Engineer: The target is regulatory protein RecX from Salibacter: MSFGKQHVYTVQQALTKAMKYCAYQERCQSEVYKKLRDWGMSHNDSEEVLAELISDNFINEERYTEAFVRGKLRSKGWGKLKISYKLKEKQISNYNIDHALKHIEQEEYLSILEREAKTKLKLINSKPDREKKASLLRFLQSKGFENNLIWDWINNNL

The starting minibinder is: QESEEERRRERRRARRIARRLFRLIRELYREAHRTNNPEAREAYFSIAGKLFEALKLLKQLLRRQ

This is the structural model for those sequences.
């Protein structure tokens, strides 16, 4: 009799849980590692489970990074600077980040910047030109677009 | 020897099957999250669960080799 047994997972039990966790949604290594530690797994057992998941391609950092980049760009309208910052928070290597960002077609990237700019501009169109440009600059910077691209758009469209 | 080489080939085939099964399970979860139809959502979760049990069996078989 106990007042609440702590469930201790074997490596095999933890692997099964982690497989389900990865199947539910694409996961990166740091995310899965943290989950294993939250479940009470030791560092060594967590690394053993991670190695198995990587070996079976249930985790793949390149695949994760490509999906993250594409999703944030297309669904959230994030620029490369914000995408890169968020991926670094997830402990994705600079190589994988740079590699995934290079795969973005420049025409698509600029079209998404334009979409974000036009949407914001509609909300602030009544402002004087100086305020309009400043507000648009701050907005697009917060979305993570590069300053040279923002100014290129502003100068050609305002 | 030959027997060990044949076991390696069988393990590689089984791993390819496991990867395919995993991708299908993930796709079913993705569909379950996307749909607004509660009946479809329940069906996708149920099917994914059954396929996950199959994946567990396949992984157990791989370990015995």
């Amino acid at each position: 009799m106990s007042f609440g047994k702590q469930h201790v997972y074997t490596v095999q039990q933890a692997l099964t849980k982690a497989m389900k966790y990865c199947a539910y949604q694409e996961r990166c290594q740091s995310e899965v590692y943290k989950k294993l530690r939250d479940w009470g797994m030791s560092h060594n057992d967590s690394e053993e489970v991670l190695a198995e998941l990587i070996s079976d391609n249930f985790i793949n950092e390149e695949r994760y990074t490509e999906a993250f980049v594409r999703g944030k760009l297309r669904s959230k309208g994030w620029g490369k600077l914000k995408i890169s910052y968020k991926l670094k928070e997830k402990q994705i290597s600079n190589y994988n980040i740079d590699h995934a960002l290079k795969h973005i077609e420049q025409e698509e990237y600029l079209s998404i910047l334009e979409r974000e700019a036009k949407t914001k501009l509609k909300l602030i169109n009544s402002k004087p030109d100086r305020e309009k440009k400043a507000s648009l600059l701050r907005f697009l910077q917060s979305k993570g677009f590069e300053n040279n691209l923002i100014w290129d758009w502003i100068n050609n469209n305002l | 020897q030959e027997s060990e080489e044949e076991r390696r080939r069988e393990r590689r085939r089984a791993r390819r099957i496991a990867r395919r099964l995993f991708r299908l399970i993930r796709e079913l979860y993705r569909e379950a999250h996307r749909t607004n139809n509660p009946e479809a959502r329940e069906a996708y979760f149920s099917i994914a669960g059954k396929l996950f049990e199959a994946l567990k069996l396949l992984k157990q078989l791989l370990r015995r080799q």

Analyst: Every structure and binding outcome here comes from computation, not experiment.

Engineer: Round 1 mutates the binder's first helix with Y29Q. What happens?

Analyst: Predicted affinity falls sharply. Tyr29 rests against the target's Ala23 and Tyr24, and with glutamine no reliable pose emerges. That patch probably needs a broad ring.

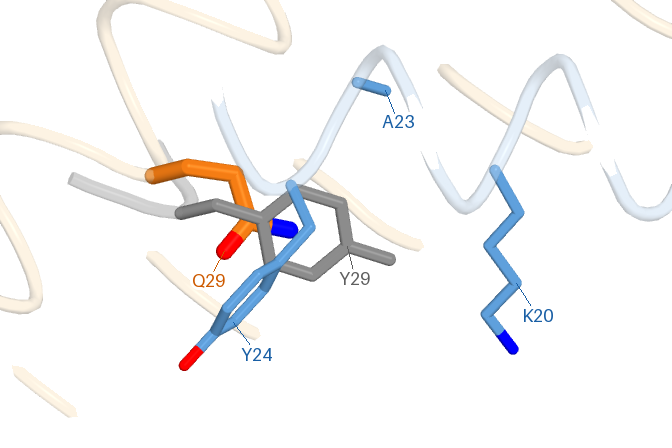
Y29Q near target Lys20, Ala23 and Tyr24, with old side chains gray, new ones orange and target residues blue. Dashes in these pictures mark polar contacts in a single prediction; the discussion ignores those that don't recur across predictions.

Engineer: And L55M, in the second helix?

Analyst: It underperforms in silico. Methionine keeps leucine's contacts with target Met19 and Phe58, but binder Arg26 loses its hydrogen bond to the target's Cys22 backbone while gaining contact with Ala23. The more flexible side chain may shift the fit.

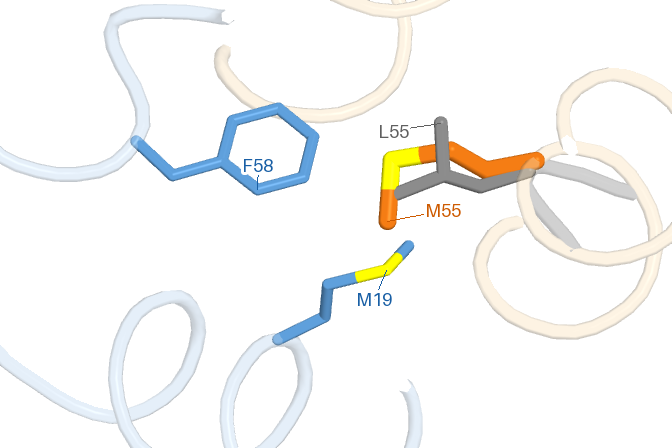
L55M with target Met19 and Phe58.

Engineer: What does H33R do?

Analyst: Computed binding goes up, making this the baseline. Both residues lie against target Tyr24 and hydrogen-bond to it, but arginine bonds to its backbone, a reach that may explain the gain.

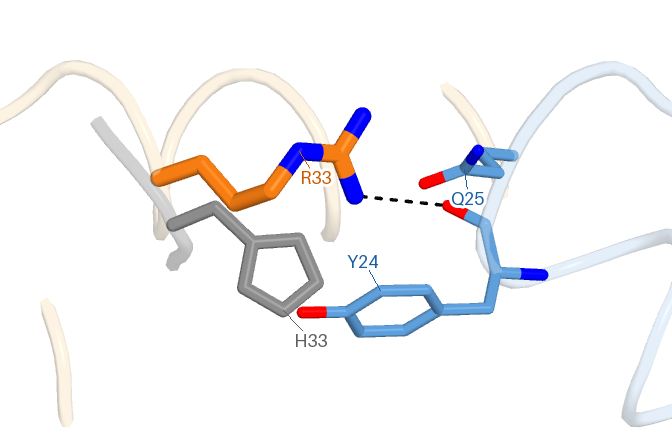
H33R with target Tyr24 and Gln25.

Engineer: Round 4 combines R19K+K56R+K59E.

Analyst: The combination is predicted to be damaging, and the pose changes. Binder position 19 loses its hydrogen bonds to the target's Ser55 and Asp56 backbone, and position 56 leaves target Thr16. Glu59 gives up lysine's salt bridges to target Glu52 and Asp56. Those acids could repel it, though no mutation is isolated.

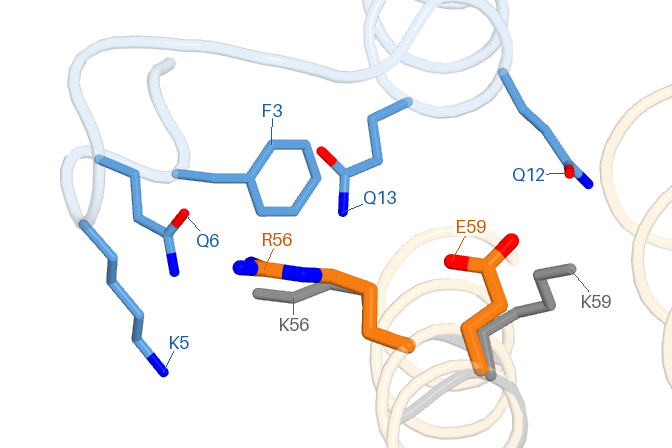
K59E and K56R with target Phe3, Lys5, Gln6, Gln12 and Gln13, the old binder superimposed on the new pose.

Engineer: How does F45Y fare?

Analyst: It is predicted to be tolerated, with no real change, so the baseline stands. Either ring only grazes target Tyr24, leaving the hydroxyl little apparent role.

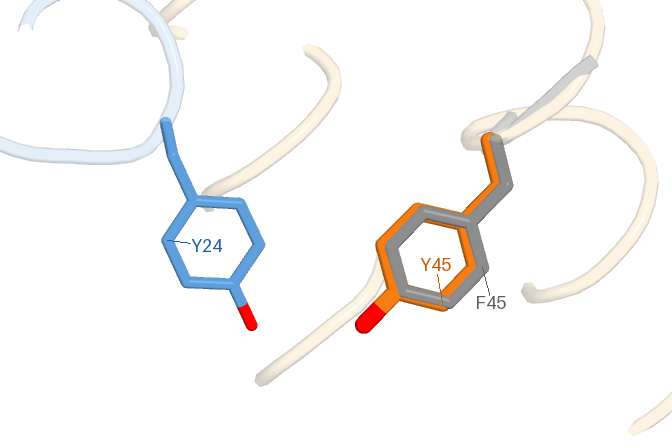
F45Y with target Tyr24.

Engineer: What about Y29L+R33I+F52Y?

Analyst: Computed binding drops steeply, with no dependable pose. The binder gives up the ring beside target Ala23 and Tyr24 and the arginine that bonds to Tyr24's backbone, and adds a hydroxyl where Phe52 meets target Met19 and Lys20. Any of these could contribute.

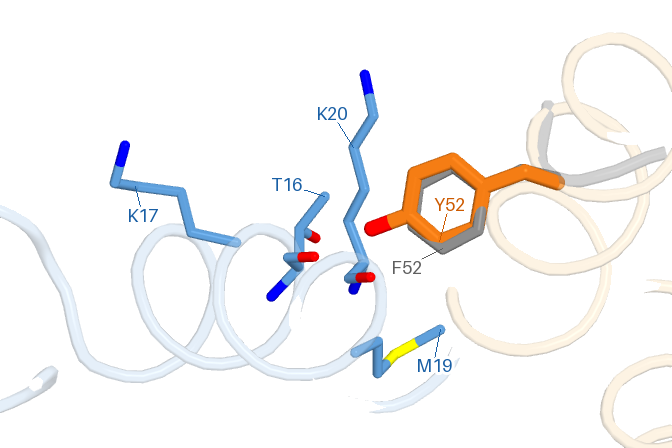
F52Y with target Thr16, Lys17, Met19 and Lys20, the variant overlaid on the earlier pose.

Engineer: Round 7 is R33M+L55M+K59I.

Analyst: It underperforms badly in silico. Binder Met33 still touches target Tyr24 but loses the backbone hydrogen bond. Position 55 moves from target Met19 to Phe58, and Ile59 covers both but forfeits the salt bridges. Lost polar contacts may matter, and L55M was already unfavorable alone.

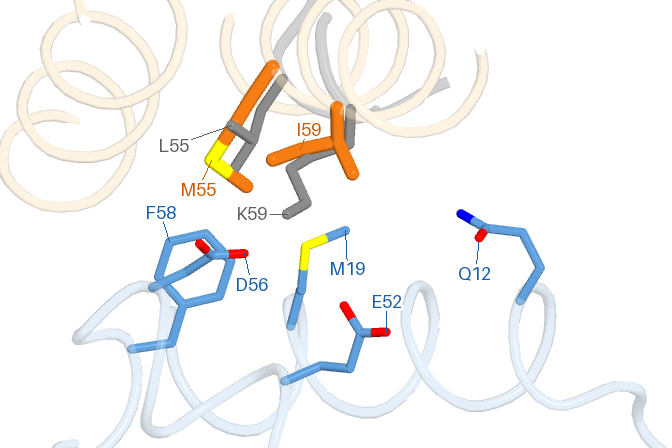
K59I and L55M with target Gln12, Met19, Glu52, Asp56 and Phe58.

Engineer: And F22Y+R33K+R63Y?

Analyst: Predicted affinity plunges, and the binder has no convincing placement. In the baseline, Phe22 nestles against target Cys22, Ala23 and Phe58, Arg33 holds target Tyr24, and binder Arg63 hydrogen-bonds to target Gln12. A hydroxyl may suit Phe22's nonpolar site poorly, but the effects cannot be separated.

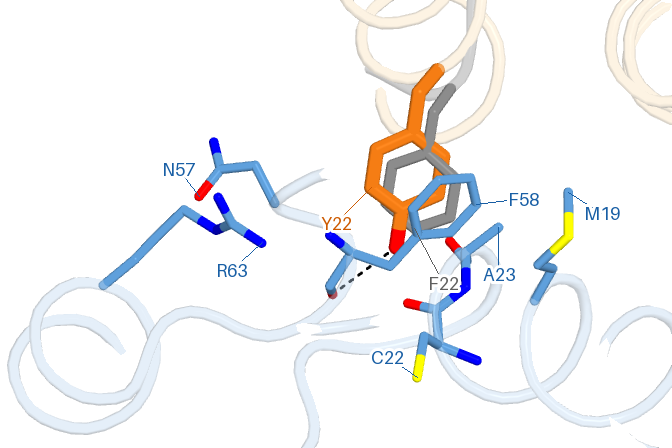
F22Y with target Met19, Cys22, Ala23, Asn57, Phe58 and Arg63.

Engineer: What comes of R15N+F45V+K59R?

Analyst: Computed binding goes down. Binder Arg59 preserves lysine's salt bridges and also reaches target Phe58. However, Asn15 loses the salt bridge to target Asp56, and Val45 no longer brushes target Tyr24. The missing charge at 15 is a plausible, unproven cause.

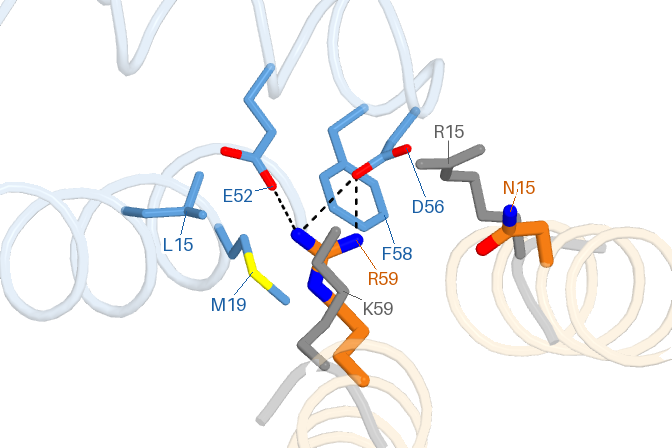
K59R and R15N with target Leu15, Met19, Glu52, Asp56 and Phe58.

Engineer: Round 10 is F52I.

Analyst: It is predicted to be severely damaging, leaving no trustworthy pose. Binder Phe52 lies across target Met19 and Lys20. Isoleucine is also hydrophobic, so the ring's size and flat shape probably matter.

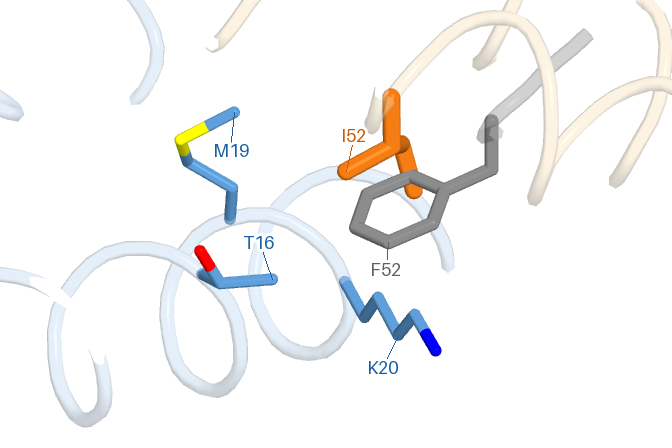
F52I with target Thr16, Met19 and Lys20.

Engineer: How about F45M+F52L+R63D?

Analyst: This set underperforms in silico. Binder Leu52 keeps target Lys20 but loses Met19, while Met45 remains peripheral. Binder Asp63 drops arginine's hydrogen bond to target Gln12 and puts a negative charge near target Glu52. Thinner packing and repulsion could each contribute.

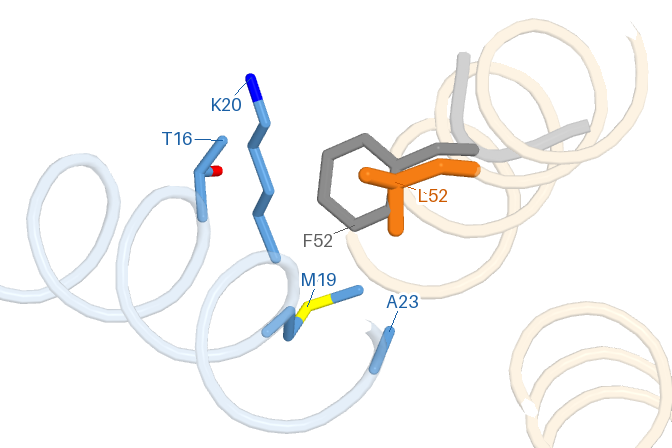
F52L with target Thr16, Met19, Lys20 and Ala23.

Engineer: What does Y29W give?

Analyst: Predicted affinity falls. Tryptophan retains tyrosine's contacts with target Ala23 and Tyr24 and adds Lys20, so the contacts alone don't explain the decline.

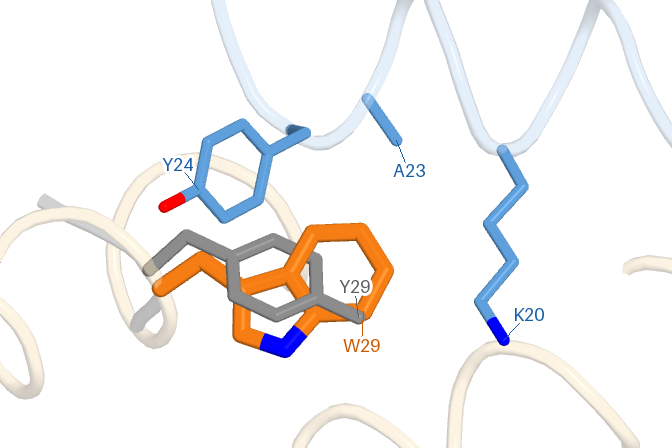
Y29W with target Lys20, Ala23 and Tyr24.

Engineer: And R26Q, in the first helix?

Analyst: That is predicted to be advantageous and becomes the baseline. Binder Arg26 forms a salt bridge with target Glu26 but sits near the target's positive Arg63. Glutamine hydrogen-bonds to Glu26 instead and meets target Ala23, keeping the backbone bond to Cys22 though not to Phe58. Binder Arg23 takes over the salt bridge, itself close to target Arg63. A neutral residue at 26 may ease the crowding of charges.

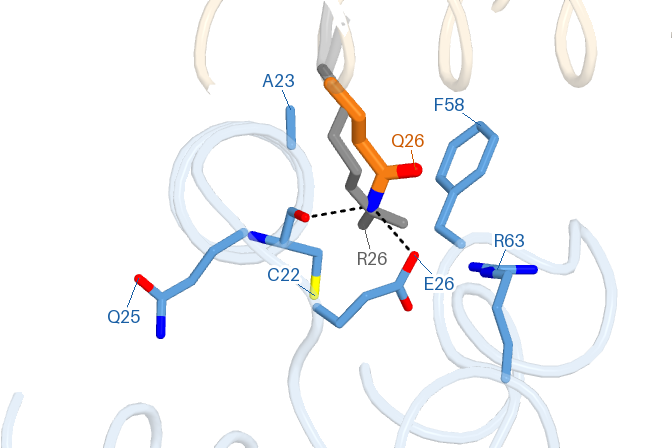
R26Q with target Cys22, Ala23, Gln25, Glu26, Phe58 and Arg63.

Engineer: Round 14 brings R13K+A18G+K59M.

Analyst: Computed binding is essentially unchanged, and the baseline stays. Binder position 13 has no lasting contact, and 18 only skims target Phe58. Met59 loses the salt bridges but lies against target Met19, Asp56 and Phe58, which may compensate.

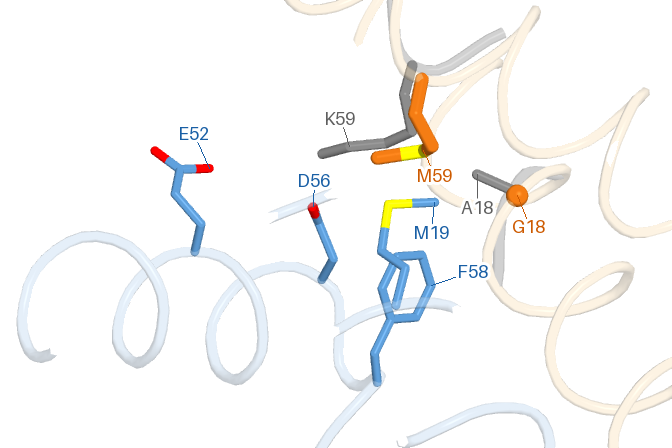
K59M and A18G with target Met19, Glu52, Asp56 and Phe58.

Engineer: What happens with F22E?

Analyst: Predicted affinity collapses, and no credible pose remains. A carboxylate replaces the ring that meets target Cys22, Ala23 and Phe58, probably both removing packing and burying a charge.

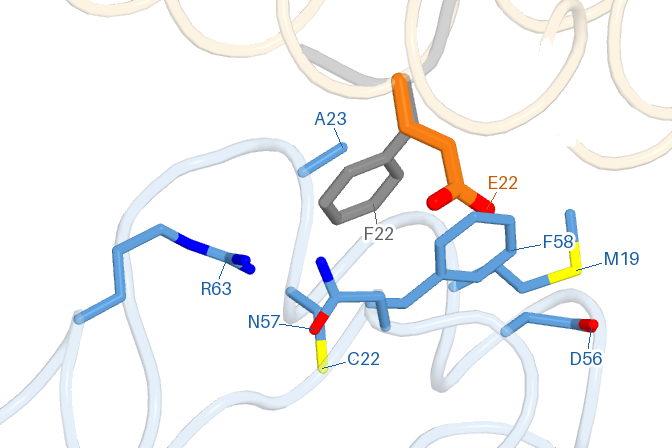
F22E with target Met19, Cys22, Ala23, Asp56, Asn57, Phe58 and Arg63, the variant overlaid on the earlier pose.

Engineer: And R19Q+A40L+K59M?

Analyst: It outperforms the baseline in silico and replaces it. Binder Gln19 gives up the backbone bond to target Ser55, keeps the one to Asp56, and settles against Asp56 and Asn57. Met59 again trades salt bridges for packing, while Leu40 stays off the target. Binder Arg63 leaves target Gln12 for Leu15 and a salt bridge with Asp56, and binder Phe52 shifts from target Thr16 to Ala23. Since the earlier set containing K59M was neutral, Gln19 may be helping, but nothing isolates it.

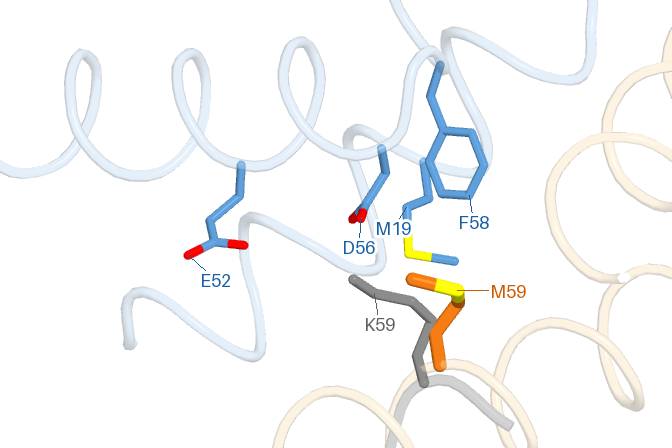
K59M with target Met19, Glu52, Asp56 and Phe58.

Engineer: What about Y29D?

Analyst: Computed binding goes down drastically. Aspartate still touches target Tyr24 but loses Ala23. It seems too short and polar to replace the ring.

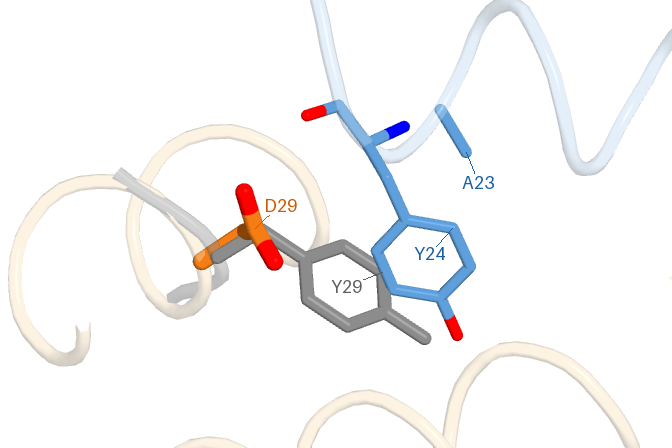
Y29D with target Ala23 and Tyr24.

Engineer: Which design comes out best overall?

Analyst: The round 16 design, carrying R19Q+R26Q+H33R+A40L+K59M. It has a confidently modelled interface and far outperforms the start in silico. Its sequence is: QESEEERRRERRRARRIAQRLFRLIQELYREARRTNNPELREAYFSIAGKLFEALKLLMQLLRRQ

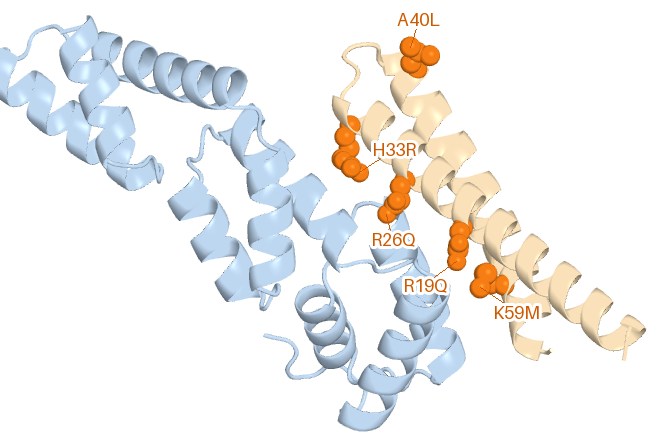
The whole final complex, with the target pale blue, the binder pale orange and side chains that differ from the start as orange spheres.

Engineer: So what does this target want from a binder?

Analyst: The predictions favor an aromatic core: binder Phe22 against target Cys22, Ala23 and Phe58, Tyr29 against Ala23 and Tyr24, and Phe52 against Met19 and Lys20. Beside these, leucine is preferred to methionine at binder position 55.

Around that core, they favor hydrogen bonds to the target's backbone, from binder Arg33 to Tyr24, Gln26 to Cys22 and, less certainly, Gln19 to Asp56. Binder Arg15 and Arg63 supply positive charge by target Asp56, while position 59 can apparently use either lysine's charge or methionine's packing.

They disfavor acids at binder positions 22 and 29, glutamine or tryptophan at 29, and isoleucine at 52. Acids facing target Glu52 and Asp56 also look unfavorable, although that evidence comes only from combined mutations.